User: The target is a RiboL-PSP-HEPN domain-containing protein from Acinetobacter.

Target sequence: MRIQEIKQYRSNRVERGAEPIKNFCNIGIECSTASNQLLENNYQSEFSHLIERSIVISFISAVEVYYKDIVDTIFKLCNPEFIKEPLKHIHQNKYDINDLIDLHVNMIHPCELVTNGLSFQNTESIERVFSKFLKKGFWSSLNGMKFRFKDMPKKIATYEDKYLQSLKYLFNLRHELIHDAAKRKFIDSDLIKHIDNASLCVIFSNIILLKMINENLDPELKIKD

Starting minibinder sequence: SREAKIKALYEEYKDSDDPEKILYAFVAISLLNIVIIGDDDVDDDDEKISNSEVHSQVAALLQ

A model of the two together, with the target as the first chain:
Amino acid sequence: MRIQEIKQYRSNRVERGAEPIKNFCNIGIECSTASNQLLENNYQSEFSHLIERSIVISFISAVEVYYKDIVDTIFKLCNPEFIKEPLKHIHQNKYDINDLIDLHVNMIHPCELVTNGLSFQNTESIERVFSKFLKKGFWSSLNGMKFRFKDMPKKIATYEDKYLQSLKYLFNLRHELIHDAAKRKFIDSDLIKHIDNASLCVIFSNIILLKMINENLDPELKIKD
Amino acid sequence: SREAKIKALYEEYKDSDDPEKILYAFVAISLLNIVIIGDDDVDDDDEKISNSEVHSQVAALLQ
């Protein structure tokens, strides 16, 4: 049982801020802005490959943190009865009485063990977890989705499959970069487009996830009429 | 109205020491500002929102 990792996640969540999508979008904007500035200024130095690698790695790290923070949010806001069945499928570890005493002594909720055990290293691992909460295919639930912001009534956002394909591409690229320190990926307009598309994938998925959370809120948290 | 109650709740909770109250307020206010639409609700005059506008609007919802 990794009690110090759980306490570190709590501390990191506080420092990052409560809102997973805000935290993600700020990093996504930084990655896109940095990439555009490097491209526009034709920046070429002996350190360019480190910067290029860092943008990709940081972006995918932000995606992973976002989905982990969403699971943490589900556990904090949603009805325990809603959570119970998905938990059976996403965390099957067995614990003895000494483990339960350790949780109690350290004031750790059992759901925090589940959150700590999650690894979102690709889109398939994300699908596996969130399809259990949605009780249907996660990425496929985005197909055909359209939305607008209330204060921009004439502008419509439409989900496109290329958004997920860019997210998959960047997960694969991050994997290649981690396993080969000599591998280089130059900043170009295609990479910037992949970053923007992948950010949109996360944003569309956020809307589905927030709708799900709101539909399954803990009754003690709902607004009284 | 329910919208007015949600906005008042957000103003009360956004500065709270309780992270769960902050999270609940953000879920509620975010959904208030977003309308999921069907194909039948798309007008011929409607434009495609730009990617940068989407990112900016999502970041701004939480100010």

Where do they meet?

Advisor: The binder's second helix lies against target L77, L210 and I223, and its third against target I21, C25, L200 and I203. Between them, a short binder strand and a loop pair with the target backbone around R148 and I156. All structures and effects described here are predictions, with no measurements behind them.

User: What happens with D39->G and E53->S in the binder?

Advisor: The modelled interface deteriorates. E53, in the third helix, rests against target M152 and forms a salt bridge with target K155, whereas serine holds neither. Loop residue D39 only grazes target K146, and glycine has no lasting contact. The lost salt bridge is a plausible cause, but a more flexible loop could also contribute. The starting design remains the parent, the best so far and the basis for the next mutant.

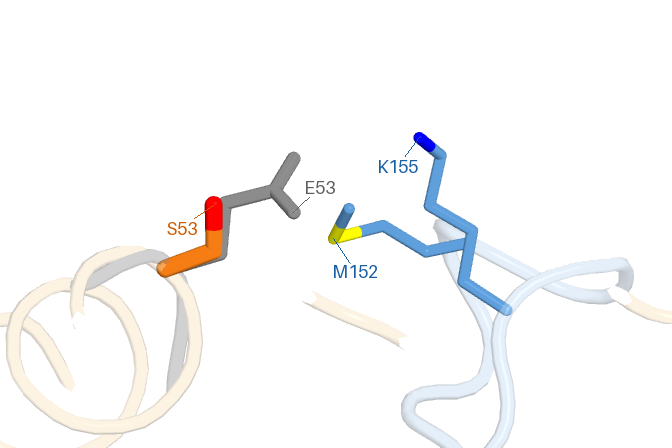
E53->S beside target M152 and K155, with the old side chain gray, the new one orange and target residues blue. Here and below, any dashes link polar atoms that lie close in one sampled model; a bond that most other predictions lack is treated as absent in the text.

User: And I36->L with L62->Y?

Advisor: The predicted effect is positive, and this mutant becomes the parent. On the strand, L36 keeps target I207 and trades target M145 for K211. At the end of the third helix, L62 touches only target E19, while tyrosine also reaches I21 and K22. The broad ring may cover that patch better, though this pair alone cannot divide the credit.

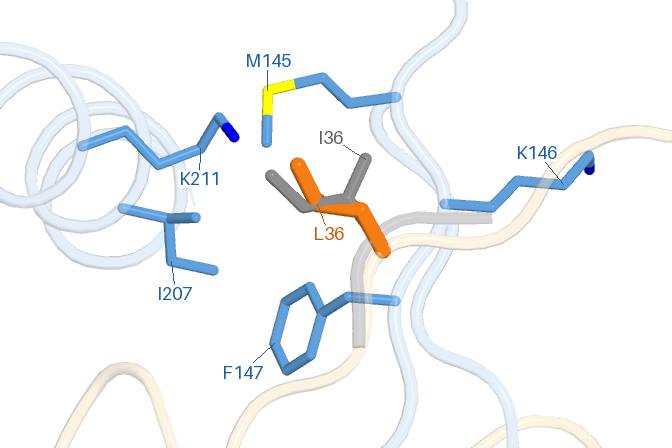
I36->L among target M145, K146, F147, I207 and K211.

User: What does L31->N do?

Advisor: The modelled interface is essentially unchanged, so the parent stays. L31, in the second helix, lies against target L210, K211 and N214. Asparagine keeps the N214 contact and hydrogen-bonds to the L210 backbone, perhaps making up for the lost nonpolar contact.

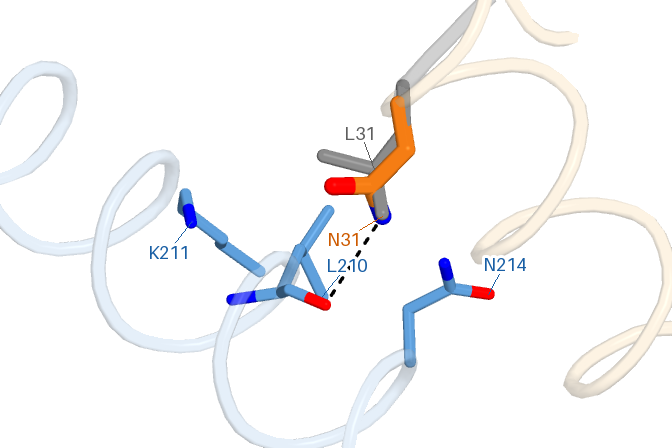
L31->N near target L210, K211 and N214.

User: How about Q63->E?

Advisor: Its predicted effect is neutral, and it is not kept. The binder's terminal glutamine has no stable partner, while glutamate forms a salt bridge with target K22. At a mobile chain end, competition from water may leave such a pair worth little.

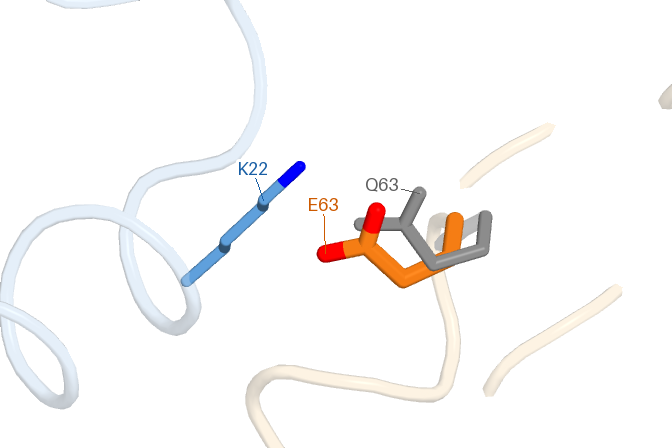
Q63->E beside target K22.

User: What about Y24->E together with H55->F?

Advisor: The modelled interface holds about level, and neither is carried forward. In the second helix, E24 loses tyrosine's contact with target L217 but still touches L221 and I223 and bonds to the nearby backbone. In the third helix, H55 touches only target I29, while phenylalanine adds D196, S199, L200 and I203. A loss and a gain might cancel, or both mutations might matter little.

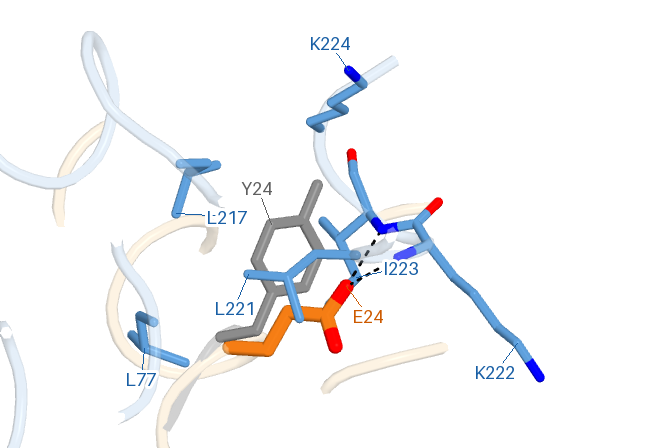
Y24->E near target L217, L221, K222 and I223.

User: And Y24->I alone?

Advisor: The predicted effect is again neutral, leaving the parent in place. Isoleucine gives up target L217 and the hydrogen bond to the target I223 backbone, but adds L77 while still touching L221 and I223. This position appears not to require tyrosine.

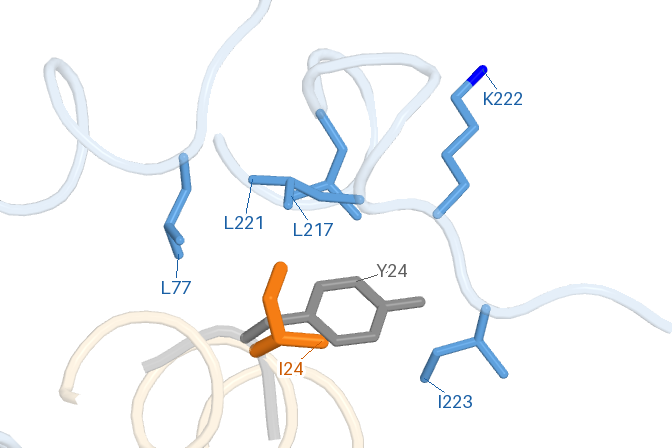
Y24->I among target L77, L217, L221 and I223.

User: What comes of I22->K, Q57->M and Q63->D?

Advisor: The modelled interface improves, and all three enter the parent. Binder K22, in the second helix, touches target A18 as isoleucine does, and the terminal D63 only brushes target K22. M57, in the third helix, keeps glutamine's partners, target F149 and M152. Methionine may suit these nonpolar neighbours better, but the contacts change too little to identify the cause.

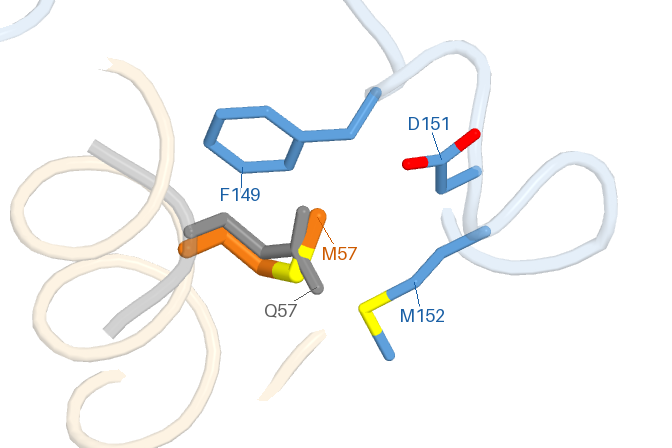
Q57->M beside target F149, D151 and M152.

User: What if position 62 reverts, with Y62->L?

Advisor: The predicted effect is negative, so tyrosine stays. Leucine still meets target E19 and K22 but misses I21, and binder F26 loses target P20, I21 and L210. This single mutation supports a contribution from tyrosine itself, possibly including help in seating F26.

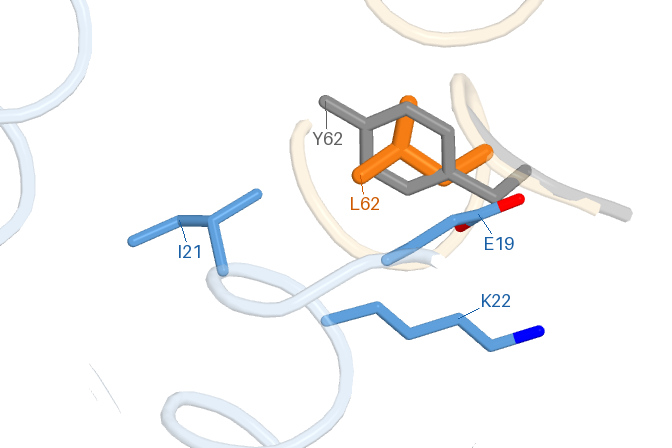
Y62->L near target E19, I21 and K22.

User: How does a mutant with Y10->R, K48->R and V58->A fare?

Advisor: Its modelled interface deteriorates, and it is set aside. In the first helix, R10 loses tyrosine's hydrogen bond to target E19. In the loop, R48 preserves the salt bridge to target E160 and adds a hydrogen bond to target Y163. In the third helix, V58 fits against target I21, C25 and F149, whereas alanine touches only I203. An underfilled nonpolar pocket is plausible, but its effect is not isolated.

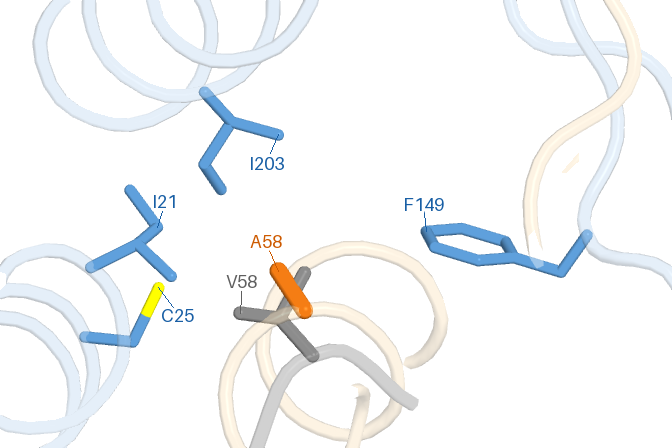
V58->A among target I21, C25, F149 and I203.

User: What about I37->Y, N51->Y and E53->W?

Advisor: The predicted effect is strongly negative, and the parent stands. Just past the strand, Y37 retains backbone pairing with target K146 and gains a hydrogen bond to target R148, but loses F147. In the third helix, Y51 adds target S32 and S199, while W53 adds target F149 but forfeits the salt bridge to K155. Binder K48 also loses its bridge to target E160. Lost charge pairs or crowding by the rings may outweigh the new contacts; no single mutation can be blamed.

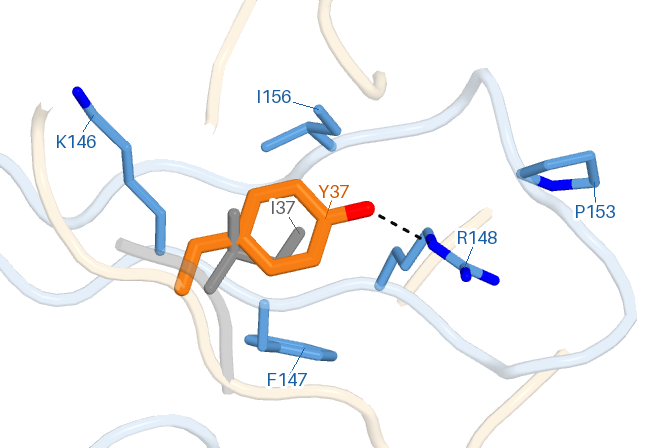
I37->Y beside target K146, F147, R148 and I156.

User: And V54->L?

Advisor: The modelled interface deteriorates, so valine is retained. From the third helix, V54 meets target F149, L200 and I203. Leucine loses F149 despite being larger, and binder L36 loses target I207. Both side chains are nonpolar, which suggests that shape matters here.

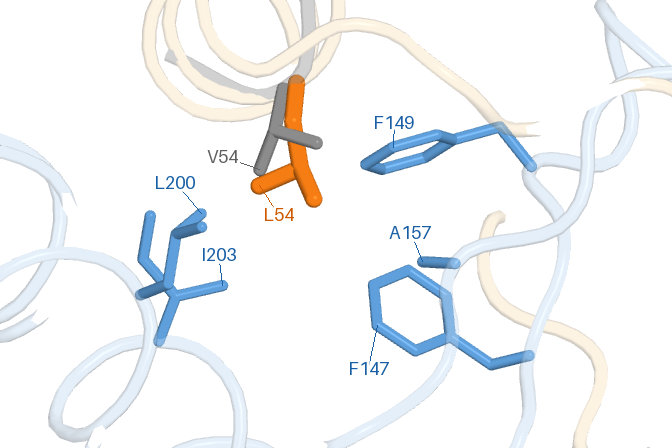
V54->L among target F147, F149, L200 and I203.

User: What does Y62->R do?

Advisor: It has a large negative predicted effect and is not kept. Arginine leaves target E19, I21 and K22 for a salt bridge with target D151, and binder F26 loses target P20 and I21. The charge pair apparently cannot replace the ring's coverage of that patch.

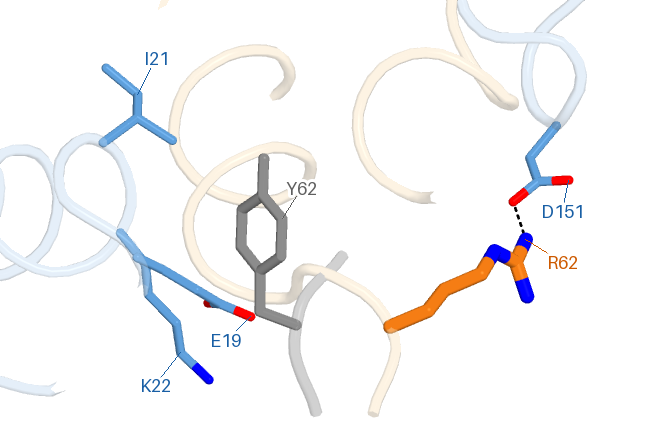
Y62->R with target E19, I21, K22 and D151.

User: How about F26->I?

Advisor: Here the modelled interface deteriorates, and the parent keeps phenylalanine. Its ring extends from the second helix across target E19, P20, I21 and L210, while isoleucine meets only A18 and E19. The smaller, branched side chain probably cannot span that nonpolar surface.

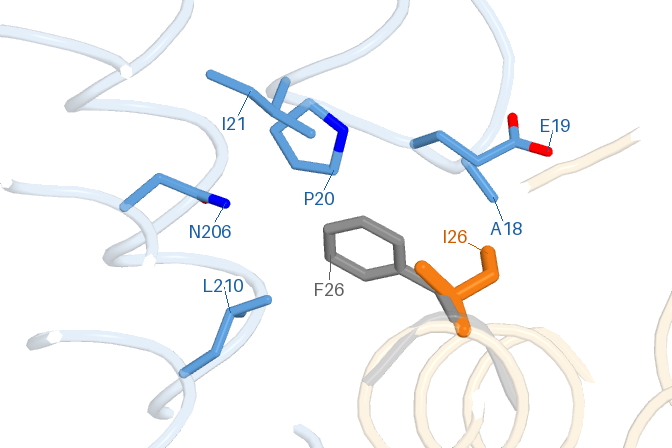
F26->I near target A18, E19, P20, I21 and L210.

User: And H55->R?

Advisor: The predicted effect is positive, making this mutant the parent. Histidine touches only target I29. Arginine runs along target C25, G28, I29 and I203, hydrogen-bonds to S32 and S199, and forms a salt bridge with D196. Its long stem and charged tip seem to match a nonpolar surface with a polar rim. Phenylalanine cannot make those polar bonds, though its pairing with Y24->E limits the comparison.

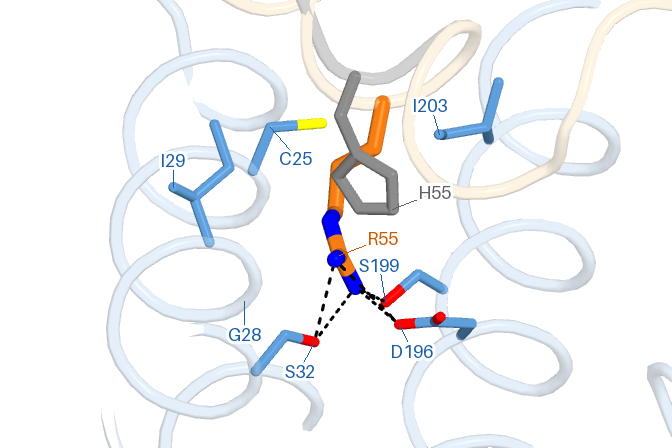
H55->R among target C25, I29, S32, D196, S199 and I203.

User: What happens with L36->G and Y62->R together?

Advisor: The modelled interface deteriorates sharply, and neither is adopted. Glycine removes the strand's leucine contacts with target I207 and K211, merely skimming K146 and F147. R62 now forms a salt bridge with target E19 but loses tyrosine's hold on target I21 and K22. Since Y62->R alone is strongly negative in the previous parent, glycine's share is uncertain.

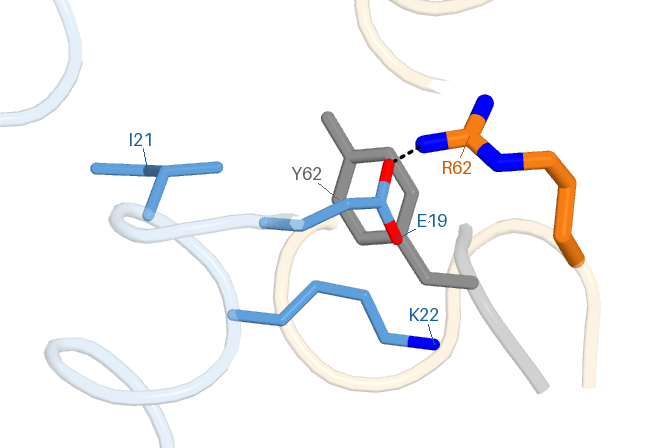
Y62->R beside target E19, I21 and K22.

User: Which design is best overall?

Advisor: It is the one carrying I22->K, I36->L, H55->R, Q57->M, L62->Y and Q63->D. Its modelled interface improves greatly over the start and is predicted with confidence.

Final sequence: SREAKIKALYEEYKDSDDPEKKLYAFVAISLLNIVLIGDDDVDDDDEKISNSEVRSMVAALYD

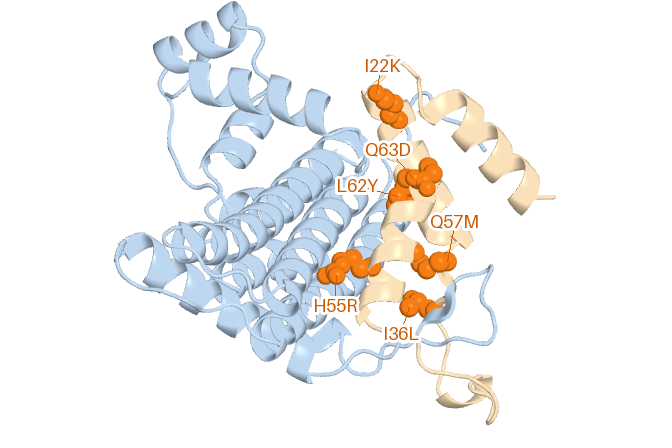
The final complex, with the target pale blue, the binder pale orange and side chains that differ from the start as orange spheres.

User: So what does this target want from a binder?

Advisor: The predictions favor aromatic rings at binder positions 26 and 62, phenylalanine and tyrosine respectively, covering the target surface around E19 and I21. They also favor a compact valine at 54 and an arginine at 55 that reaches target S32, D196 and S199. Single mutations support each of these.

The models also keep the binder strand paired with the target backbone, with nonpolar side chains at 34, 36 and 37. Binder M57 and V58 against target F149, and binder E53 opposite target K155, look suitable, though the evidence comes from combined mutations. Binder positions 24, 31 and 63 tolerate the alternatives tried.

The predictions argue against replacing the rings at 26 and 62, lengthening 54 to leucine, or placing bulky aromatics at 37, 51 and 53 together. A new salt bridge alone is not enough: the favored one, at 55, comes with close nonpolar contact, while those at 62 sacrifice it.